# Antibody replacements against the YRA1 RRM domain

The target is the RRM domain of the RNA annealing protein YRA1 from Saccharomyces cerevisiae.

Target sequence: VKVNVEGLPRDIKQDAVREFFASQVGGVQRVLLSYNERGQSTGMANITFKNGELARRAVERFNGSPIDGGRSRLRLNLIVD

Starting antibody Fv, each chain numbered sequentially: VH: QVQLQESGPGLVKPSETLSLTCTVSGFTYSYADDHWVRQAPGKGLEWLGVIYQDGSTNYNTPFTSRLTISVDTSKNQFSLKLSSVTAADTAVYYCARGTLLGDFHWGQGTLVTVSS VL: EIVLTQSPDFQSVTPKEKVTITCRASQSVRSNLHWYQQKPDQSPKLLIKHANELMSGIPSRFSGSGSGTDFTLTINSLEAEDAATYYCQQLYQLPLTFGQGTKLEIK

Structure prediction before any mutation:
Amino acid sequence: VKVNVEGLPRDIKQDAVREFFASQVGGVQRVLLSYNERGQSTGMANITFKNGELARRAVERFNGSPIDGGRSRLRLNLIVD
Amino acid sequence: QVQLQESGPGLVKPSETLSLTCTVSGFTYSYADDHWVRQAPGKGLEWLGVIYQDGSTNYNTPFTSRLTISVDTSKNQFSLKLSSVTAADTAVYYCARGTLLGDFHWGQGTLVTVSS
Amino acid sequence: EIVLTQSPDFQSVTPKEKVTITCRASQSVRSNLHWYQQKPDQSPKLLIKHANELMSGIPSRFSGSGSGTDFTLTINSLEAEDAATYYCQQLYQLPLTFGQGTKLEIK
Repeated sequence: VKVNVEGLPRDIKQDAVREFFASQVGGVQRVLLSYNERGQSTGMANITFKNGELARRAVERFNGSPIDGGRSRLRLNLIVD
Repeated sequence: QVQLQESGPGLVKPSETLSLTCTVSGFTYSYADDHWVRQAPGKGLEWLGVIYQDGSTNYNTPFTSRLTISVDTSKNQFSLKLSSVTAADTAVYYCARGTLLGDFHWGQGTLVTVSS
Repeated sequence: EIVLTQSPDFQSVTPKEKVTITCRASQSVRSNLHWYQQKPDQSPKLLIKHANELMSGIPSRFSGSGSGTDFTLTINSLEAEDAATYYCQQLYQLPLTFGQGTKLEIK
């Protein structure tokens, strides 16, 4: 089950995004950080969780949460296919 | 586990610049922000500012003209400079490293006294 | 700037009693509020993160509750070692701010 994440620091790396959600929620299967046409991070990622319960928990816990020392706020949405 | 240690002079003369360094050791996060917080004797905690991994900073409003936070990634250190100090700047200064959600790992603190 | 107001400023408490400390934010911080314990000559120690998440190694007599603007730290059955100053901190918005502190003493 996938979650779209926005508001990540533009200099964050994919392994740091994985580390964060693995430690806070668990069950992270894949992280795909988005890049624009110039190869620059967009601050968005798709995260695949083991199941829907973990994905919903991630959204519930972190949607709207401040991050990056309060510089930014996360936005998490479930991806429905 | 992350360990932070402040270092620098414990006594600074008025009008001079207070300068401190924080050395970070042990296991660290892949992405973290570095903060300075101070506590005047017998008073509460006051957040001074943060430096992000991209080198940008954000300073608490009263300090924007006097505060500089910098980082030396090769030494795993970050620093505080506070210019034009007065007795009001006497405090215990803490460095802290925050996770993405702001969970702080605190240094032990160092007292800086501003006195003639 | 979000102002955090703690109550009470000071409390003298008999061991084994229940202690309640409140923190009121001037605007909503959702659940982005931490509680710290600070003993003399020590750095602050994180007790509870995100309003109600007890940190590993902290005794279960400590608990946190609340969201939005009103938060509570509870110590169920106070121990002598709990004599300290307690601070709340909001992490919702820069500048990061702390409550003024609540000092607990043992009678």

All structures and binding effects here are computed rather than measured, and may be mistaken.

## Heavy-chain Q53A and L100F

Do heavy-chain Q53A and L100F improve binding, or are they a liability?

They are a predicted liability, so the starting design remains the running best. Heavy-chain L100, in CDR-H3, nestles against target P9, I12 and F20, while heavy-chain Q53 only grazes target D11. The variant cannot be placed reliably. Phenylalanine may crowd the hydrophobic patch, though neither replacement is tested alone.

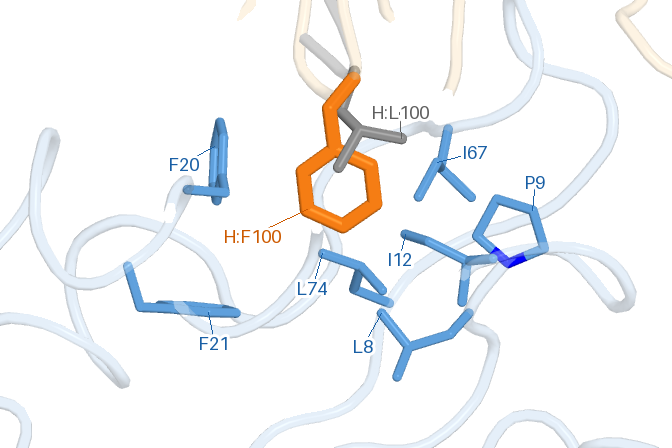
Heavy-chain L100F, with the old side chain gray, the new one orange, and target residues including P9, I12 and F20 blue. Each close-up shows one of several predicted models, with close polar atoms joined by dashes; the discussion ignores those that don't recur across predictions.

## Heavy-chain Y52Q and L101Y

Would heavy-chain Y52Q and L101Y disrupt binding to the target?

Yes, predicted binding suffers, and neither is kept. Heavy-chain Y52 lies against target D68 and R71, and heavy-chain L101 against target F20 and F62. The replacements remove a ring at one site and add one at the other, but no dependable structure shows which matters.

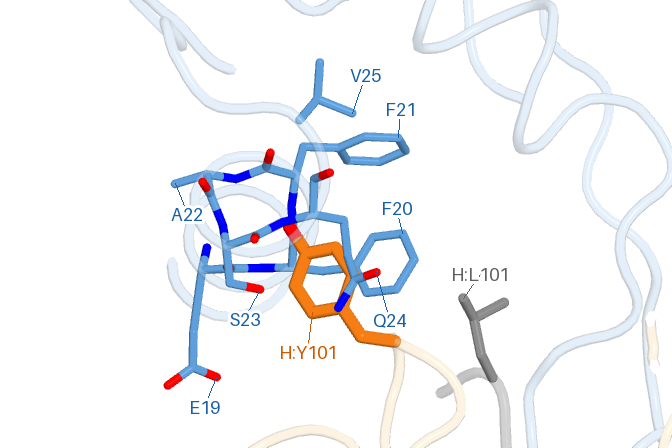
Heavy-chain L101Y, overlaid on the earlier design's pose, near target E19, F20 and Q24.

## Heavy-chain D54K and light-chain Y92E

Can you tell me whether heavy-chain D54K with light-chain Y92E improves or worsens binding?

It worsens predicted binding and is dropped. Heavy-chain D54 forms a salt bridge with target R71, which lysine would probably repel. Light-chain Y92 rests on target P66 and R73, using a flat face that glutamate lacks. The new contacts are too uncertain to confirm either explanation.

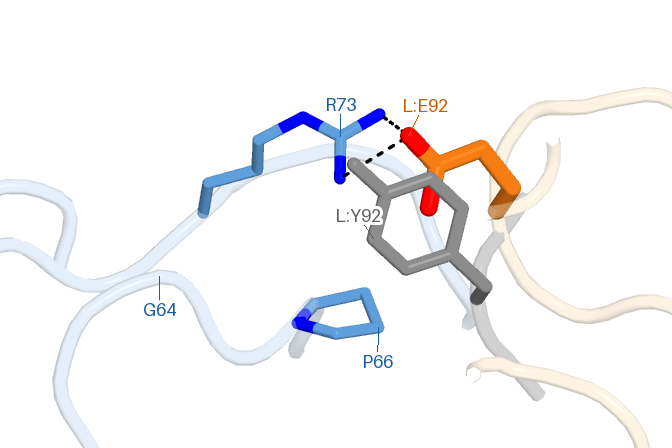
Light-chain Y92E beside target G64, P66 and R73.

## Heavy-chain L101I and light-chain L91K

Are heavy-chain L101I and light-chain L91K positive, negative or null for affinity?

Negative, the prediction suggests, so both leucines stay. Isoleucine reshapes the side chain facing target F20 and F62, and lysine puts a charge where light-chain L91 skims target P66. Burying that charge could be costly, although the variant's placement is unresolved.

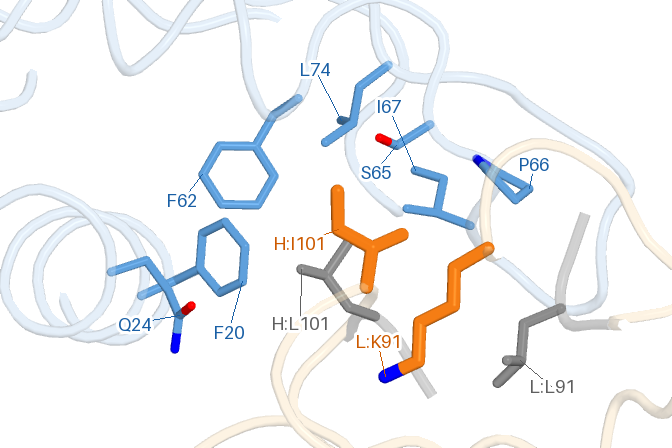
Heavy-chain L101I and light-chain L91K with target F20, F62, P66 and I67.

## Heavy-chain Y52E and light-chain Y92Q

So if I introduce heavy-chain Y52E and light-chain Y92Q, does binding go down?

Yes, it is predicted to drop, and the running best stands. The rings that meet target D68 and R71, and target P66 and R73, both disappear, and no trustworthy pose emerges. Flexible polar side chains may cover these surfaces poorly, and glutamate could also repel target D68.

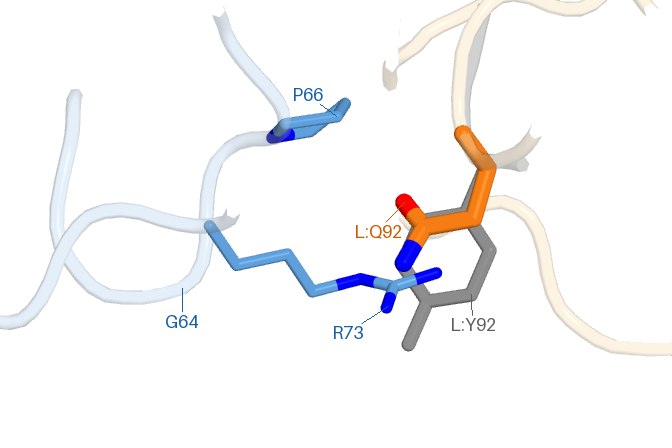
Light-chain Y92Q, overlaid on the earlier design's pose, with target G64, P66 and R73.

## Heavy-chain S56D and light-chain Y92W

Do heavy-chain S56D and light-chain Y92W disrupt the binder's association with the target?

No, predicted association is promoted, and both enter the running best. At heavy-chain position 56, in CDR-H2, a hydrogen bond to target R71 becomes a salt bridge. Light-chain W92 preserves the packing against target P66 and R73 and the hydrogen bond from its own backbone to that arginine.

Charge pairing, a broader ring or both may outweigh the contacts lost between heavy-chain Y31 and target D11, and between light-chain R30 and target G64.

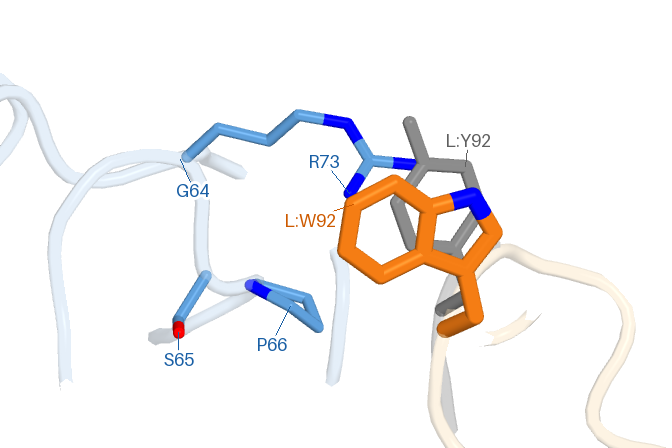
Light-chain Y92W against target G64, S65, P66 and R73.

## Heavy-chain D33V and light-chain W92F

Do heavy-chain D33V and light-chain W92F improve binding, or are they a liability?

Neither; the pair is computed to be about neutral and is not kept. Valine removes a negative charge near target D68 but gives up a hydrogen bond to the backbone of target G69. Phenylalanine holds target R73 but loses P66. These changes may cancel, along with hydrogen bonds gained and lost elsewhere.

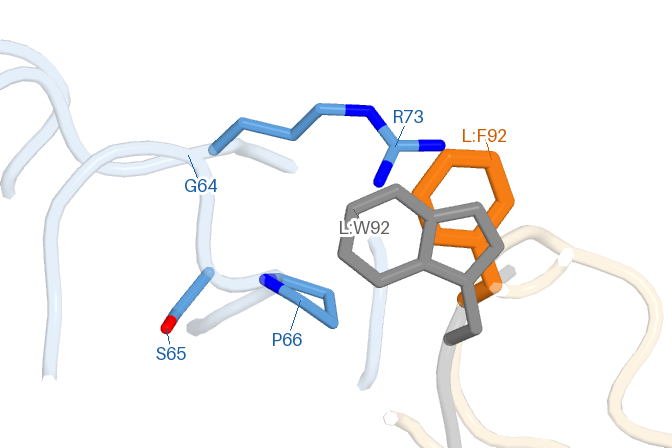
Light-chain W92F with target G64, S65, P66 and R73.

## Heavy-chain L100V and light-chain N32A

Would heavy-chain L100V and light-chain N32A disrupt binding?

Yes, predicted binding is severely disrupted, and both are discarded. In the running best, heavy-chain L100 reaches target P9, I12, F20 and I67, and light-chain N32 touches target P66. Shorter side chains plausibly leave gaps, though there is no reliable complex to inspect.

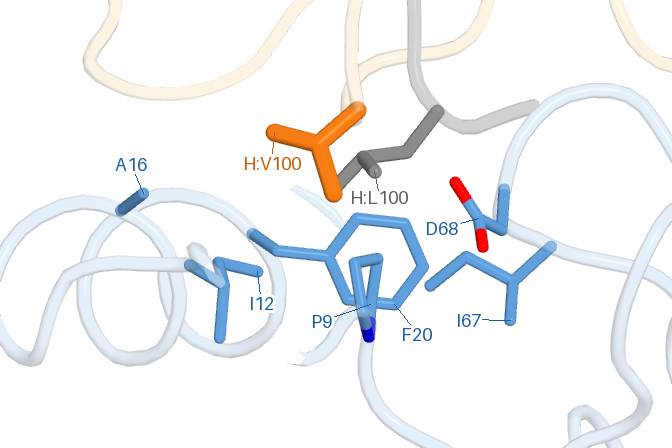
Heavy-chain L100V among target P9, I12, F20 and I67.

## Heavy-chain Y52Q and light-chain R30Y

Does heavy-chain Y52Q with light-chain R30Y improve or worsen binding?

It greatly worsens modelled binding, so the running best is unchanged. The pair removes the ring beside target D68 and R71, and the arginine that hydrogen-bonds to the backbone of target N63. Either loss could matter, and the new side chains cannot be located with confidence.

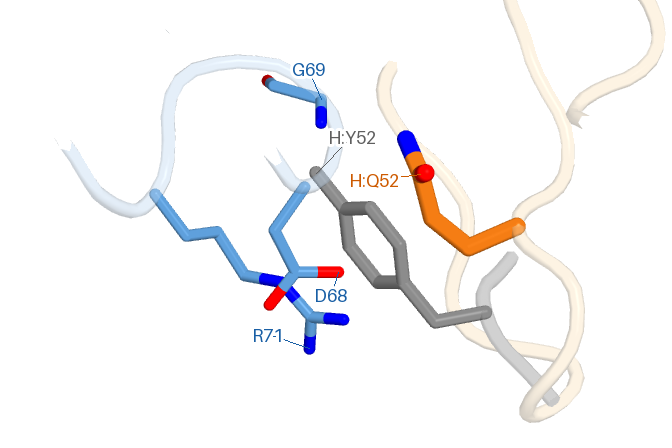
Heavy-chain Y52Q near target D68, G69 and R71.

## Heavy-chain Y52L and light-chain W92Y

How would you rate heavy-chain Y52L with light-chain W92Y for affinity: positive, negative or null?

Negative, going by the prediction, and neither is retained. Leucine still meets target D68 and R71, but tyrosine keeps only target R73, losing the tryptophan's contact with P66. The backbone hydrogen bond between heavy-chain L100 and target D68 also goes. Reduced packing surface is a possible cause.

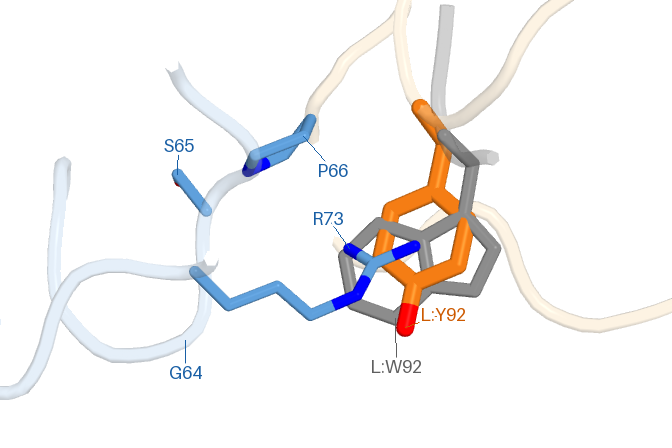
Light-chain W92Y beside target G64, S65, P66 and R73.

## Heavy-chain Y31H and Q53N

If I introduce heavy-chain Y31H and Q53N, does binding go down?

No, it is expected to hold roughly steady, and the running best stays. Like tyrosine, histidine touches target P9 and hydrogen-bonds to target D68, and both new residues hydrogen-bond to target D11. Those gains may be offset elsewhere, as the heavy chain loses hydrogen bonds to the target backbone at D68 and G69, and contact with target F62.

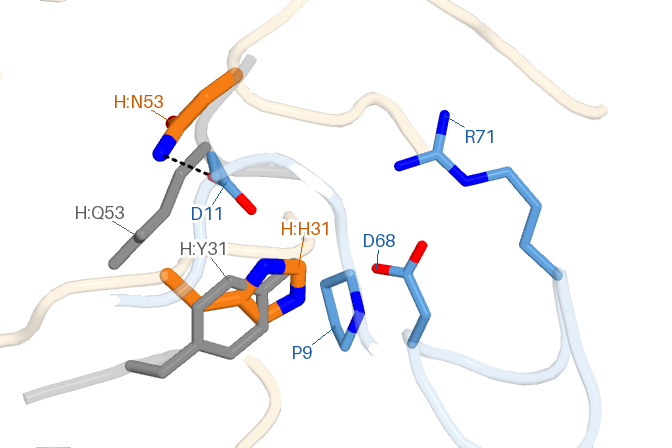
Heavy-chain Y31H and Q53N with target P9, D11, D68 and R71.

## Heavy-chain D54Q and L100F

Do heavy-chain D54Q and L100F disrupt association with the target?

Yes, computed association is heavily disrupted, and both are set aside. Neutral glutamine cannot reproduce the salt bridge to target R71, and phenylalanine may again fit poorly among target P9, I12, F20 and I67. Without a credible pose, both explanations remain inferences.

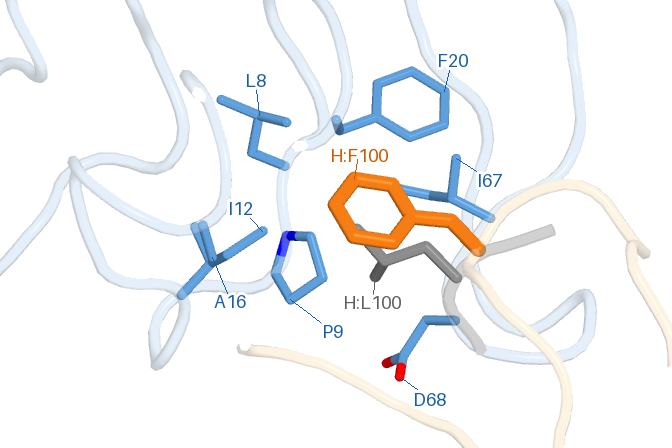
Heavy-chain L100F amid target P9, I12, F20 and I67.

## Light-chain Q93E and L96W

Do light-chain Q93E and L96W improve binding, or are they a liability?

They improve predicted binding and are carried forward. Light-chain L96, in CDR-L3, has no steady partner, whereas tryptophan reaches target G69 and G70. Glycines leave the loop's backbone exposed, which suits a broad ring. Light-chain E93, like the glutamine, only brushes target R73, though charge attraction might contribute.

Elsewhere, light-chain R30 gains a hydrogen bond to the backbone of target R61, while heavy-chain Y52 and L101 lose contact with target D68 and F62, respectively.

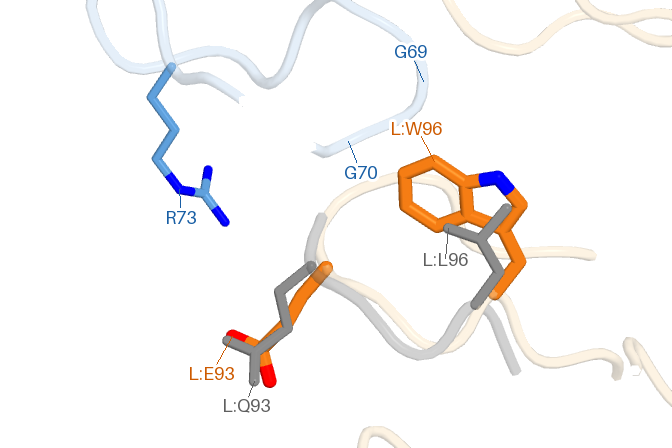
Light-chain L96W and Q93E with target G69, G70 and R73.

## Heavy-chain S30R and L101K

Would heavy-chain S30R and L101K disrupt binding?

No, they enhance modelled binding and join the running best. Heavy-chain K101 trades leucine's contact with target F20 for a salt bridge to target E19. Heavy-chain R30 leans on target K13 despite their like charges, where serine only skimmed target A16. Neighboring heavy-chain Y31 shifts from target D68 toward I12, K13 and A16. The salt bridge may explain the gain, but this step does not isolate it.

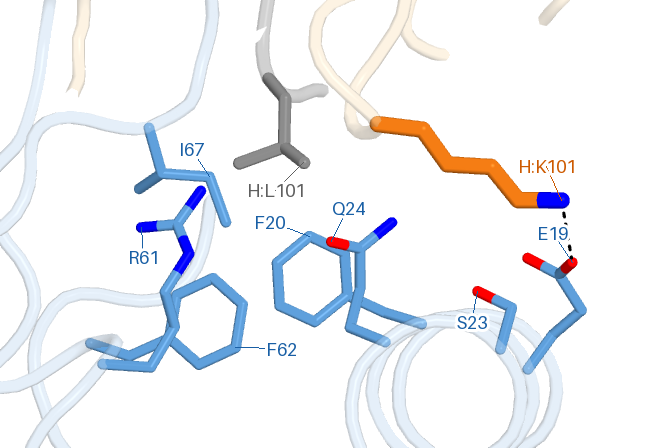
Heavy-chain L101K near target E19, F20, S23 and F62.

## Heavy-chain R30S and N58Q

Can you tell me whether heavy-chain R30S with N58Q improves or worsens binding?

It improves predicted binding, and both are kept. Restoring serine removes the positive charge beside target K13, and heavy-chain Y31 regains target P9 and D68. Heavy-chain Q58 just reaches target R71, where asparagine had no lasting contact. Relief of repulsion is a reasonable explanation, though glutamine may help too.

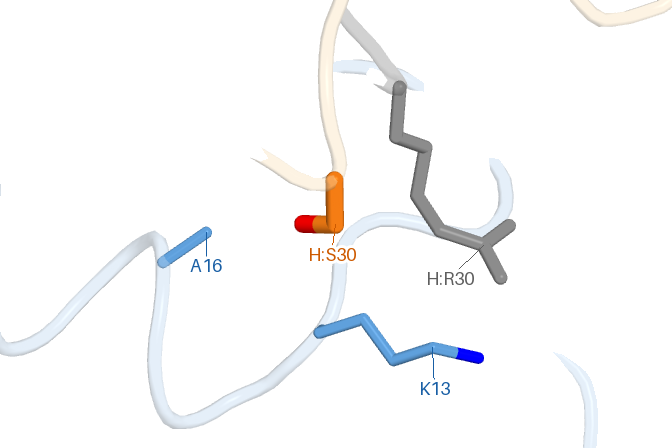
Heavy-chain R30S beside target K13 and A16.

## Heavy-chain D33K and light-chain N32F

Would you rate heavy-chain D33K with light-chain N32F as positive, negative or null for affinity?

Strongly negative in the prediction, so neither is adopted. Lysine exchanges aspartate's hydrogen bond to the backbone of target G69 for a salt bridge with target D68. Phenylalanine keeps target P66 and adds S65.

These attractive-looking contacts do not explain the drop. However, heavy-chain Y31 and Y52 also lose their hydrogen bonds to target G69, suggesting a disturbed fit around that loop.

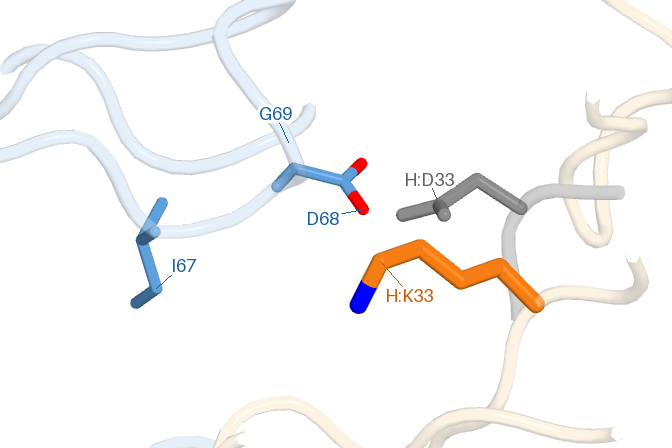
Heavy-chain D33K with target I67, D68 and G69.

## The overall best design

The design from step 15 ranks highest, with predicted binding far better than the start. It carries heavy-chain S56D, N58Q and L101K, and light-chain Y92W, Q93E and L96W.

Its sequence: VH: QVQLQESGPGLVKPSETLSLTCTVSGFTYSYADDHWVRQAPGKGLEWLGVIYQDGDTQYNTPFTSRLTISVDTSKNQFSLKLSSVTAADTAVYYCARGTLKGDFHWGQGTLVTVSS VL: EIVLTQSPDFQSVTPKEKVTITCRASQSVRSNLHWYQQKPDQSPKLLIKHANELMSGIPSRFSGSGSGTDFTLTINSLEAEDAATYYCQQLWELPWTFGQGTKLEIK

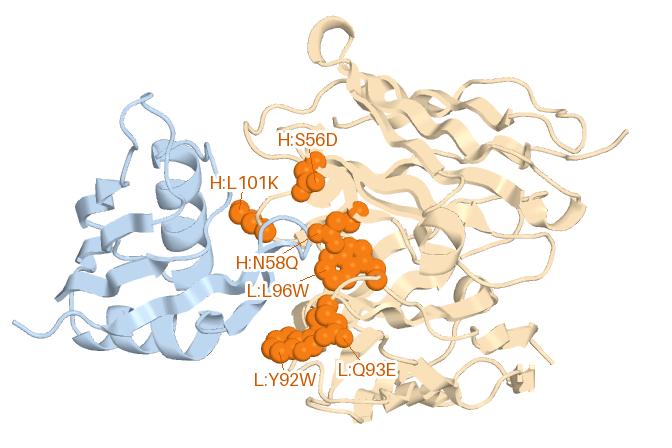
The final complex, with the target pale blue, the binder pale orange and side chains that differ from the start as orange spheres.

## What does this target want from a binder?

The predictions favor a close fit around target D68 to R71. Heavy-chain Y31, D33 and Y52 hydrogen-bond to the backbone of target G69, light-chain L94 and W96 cover the loop's glycines, and acidic heavy-chain D54 and D56 pair with target R71.

They also favor leucine at heavy-chain position 100, against target P9, F20 and I67, and a broad ring, preferably tryptophan, at light-chain position 92, over target P66 and R73. Lysine suits heavy-chain position 101, bridging to target E19 in one model and lying against target F20 in the final one. Light-chain R30, N32 and E53 add contacts with target N63, P66 and R61, respectively.

Because replacements come in pairs, cautions about single positions are tentative. The predictions disfavor variants that resize heavy-chain L100, remove the ring at heavy-chain position 52 or light-chain position 92, or give up the acid at heavy-chain position 54. They also lean against a positive charge beside target K13, and against gaining a salt bridge to target D68 at the expense of the hydrogen bonds to target G69.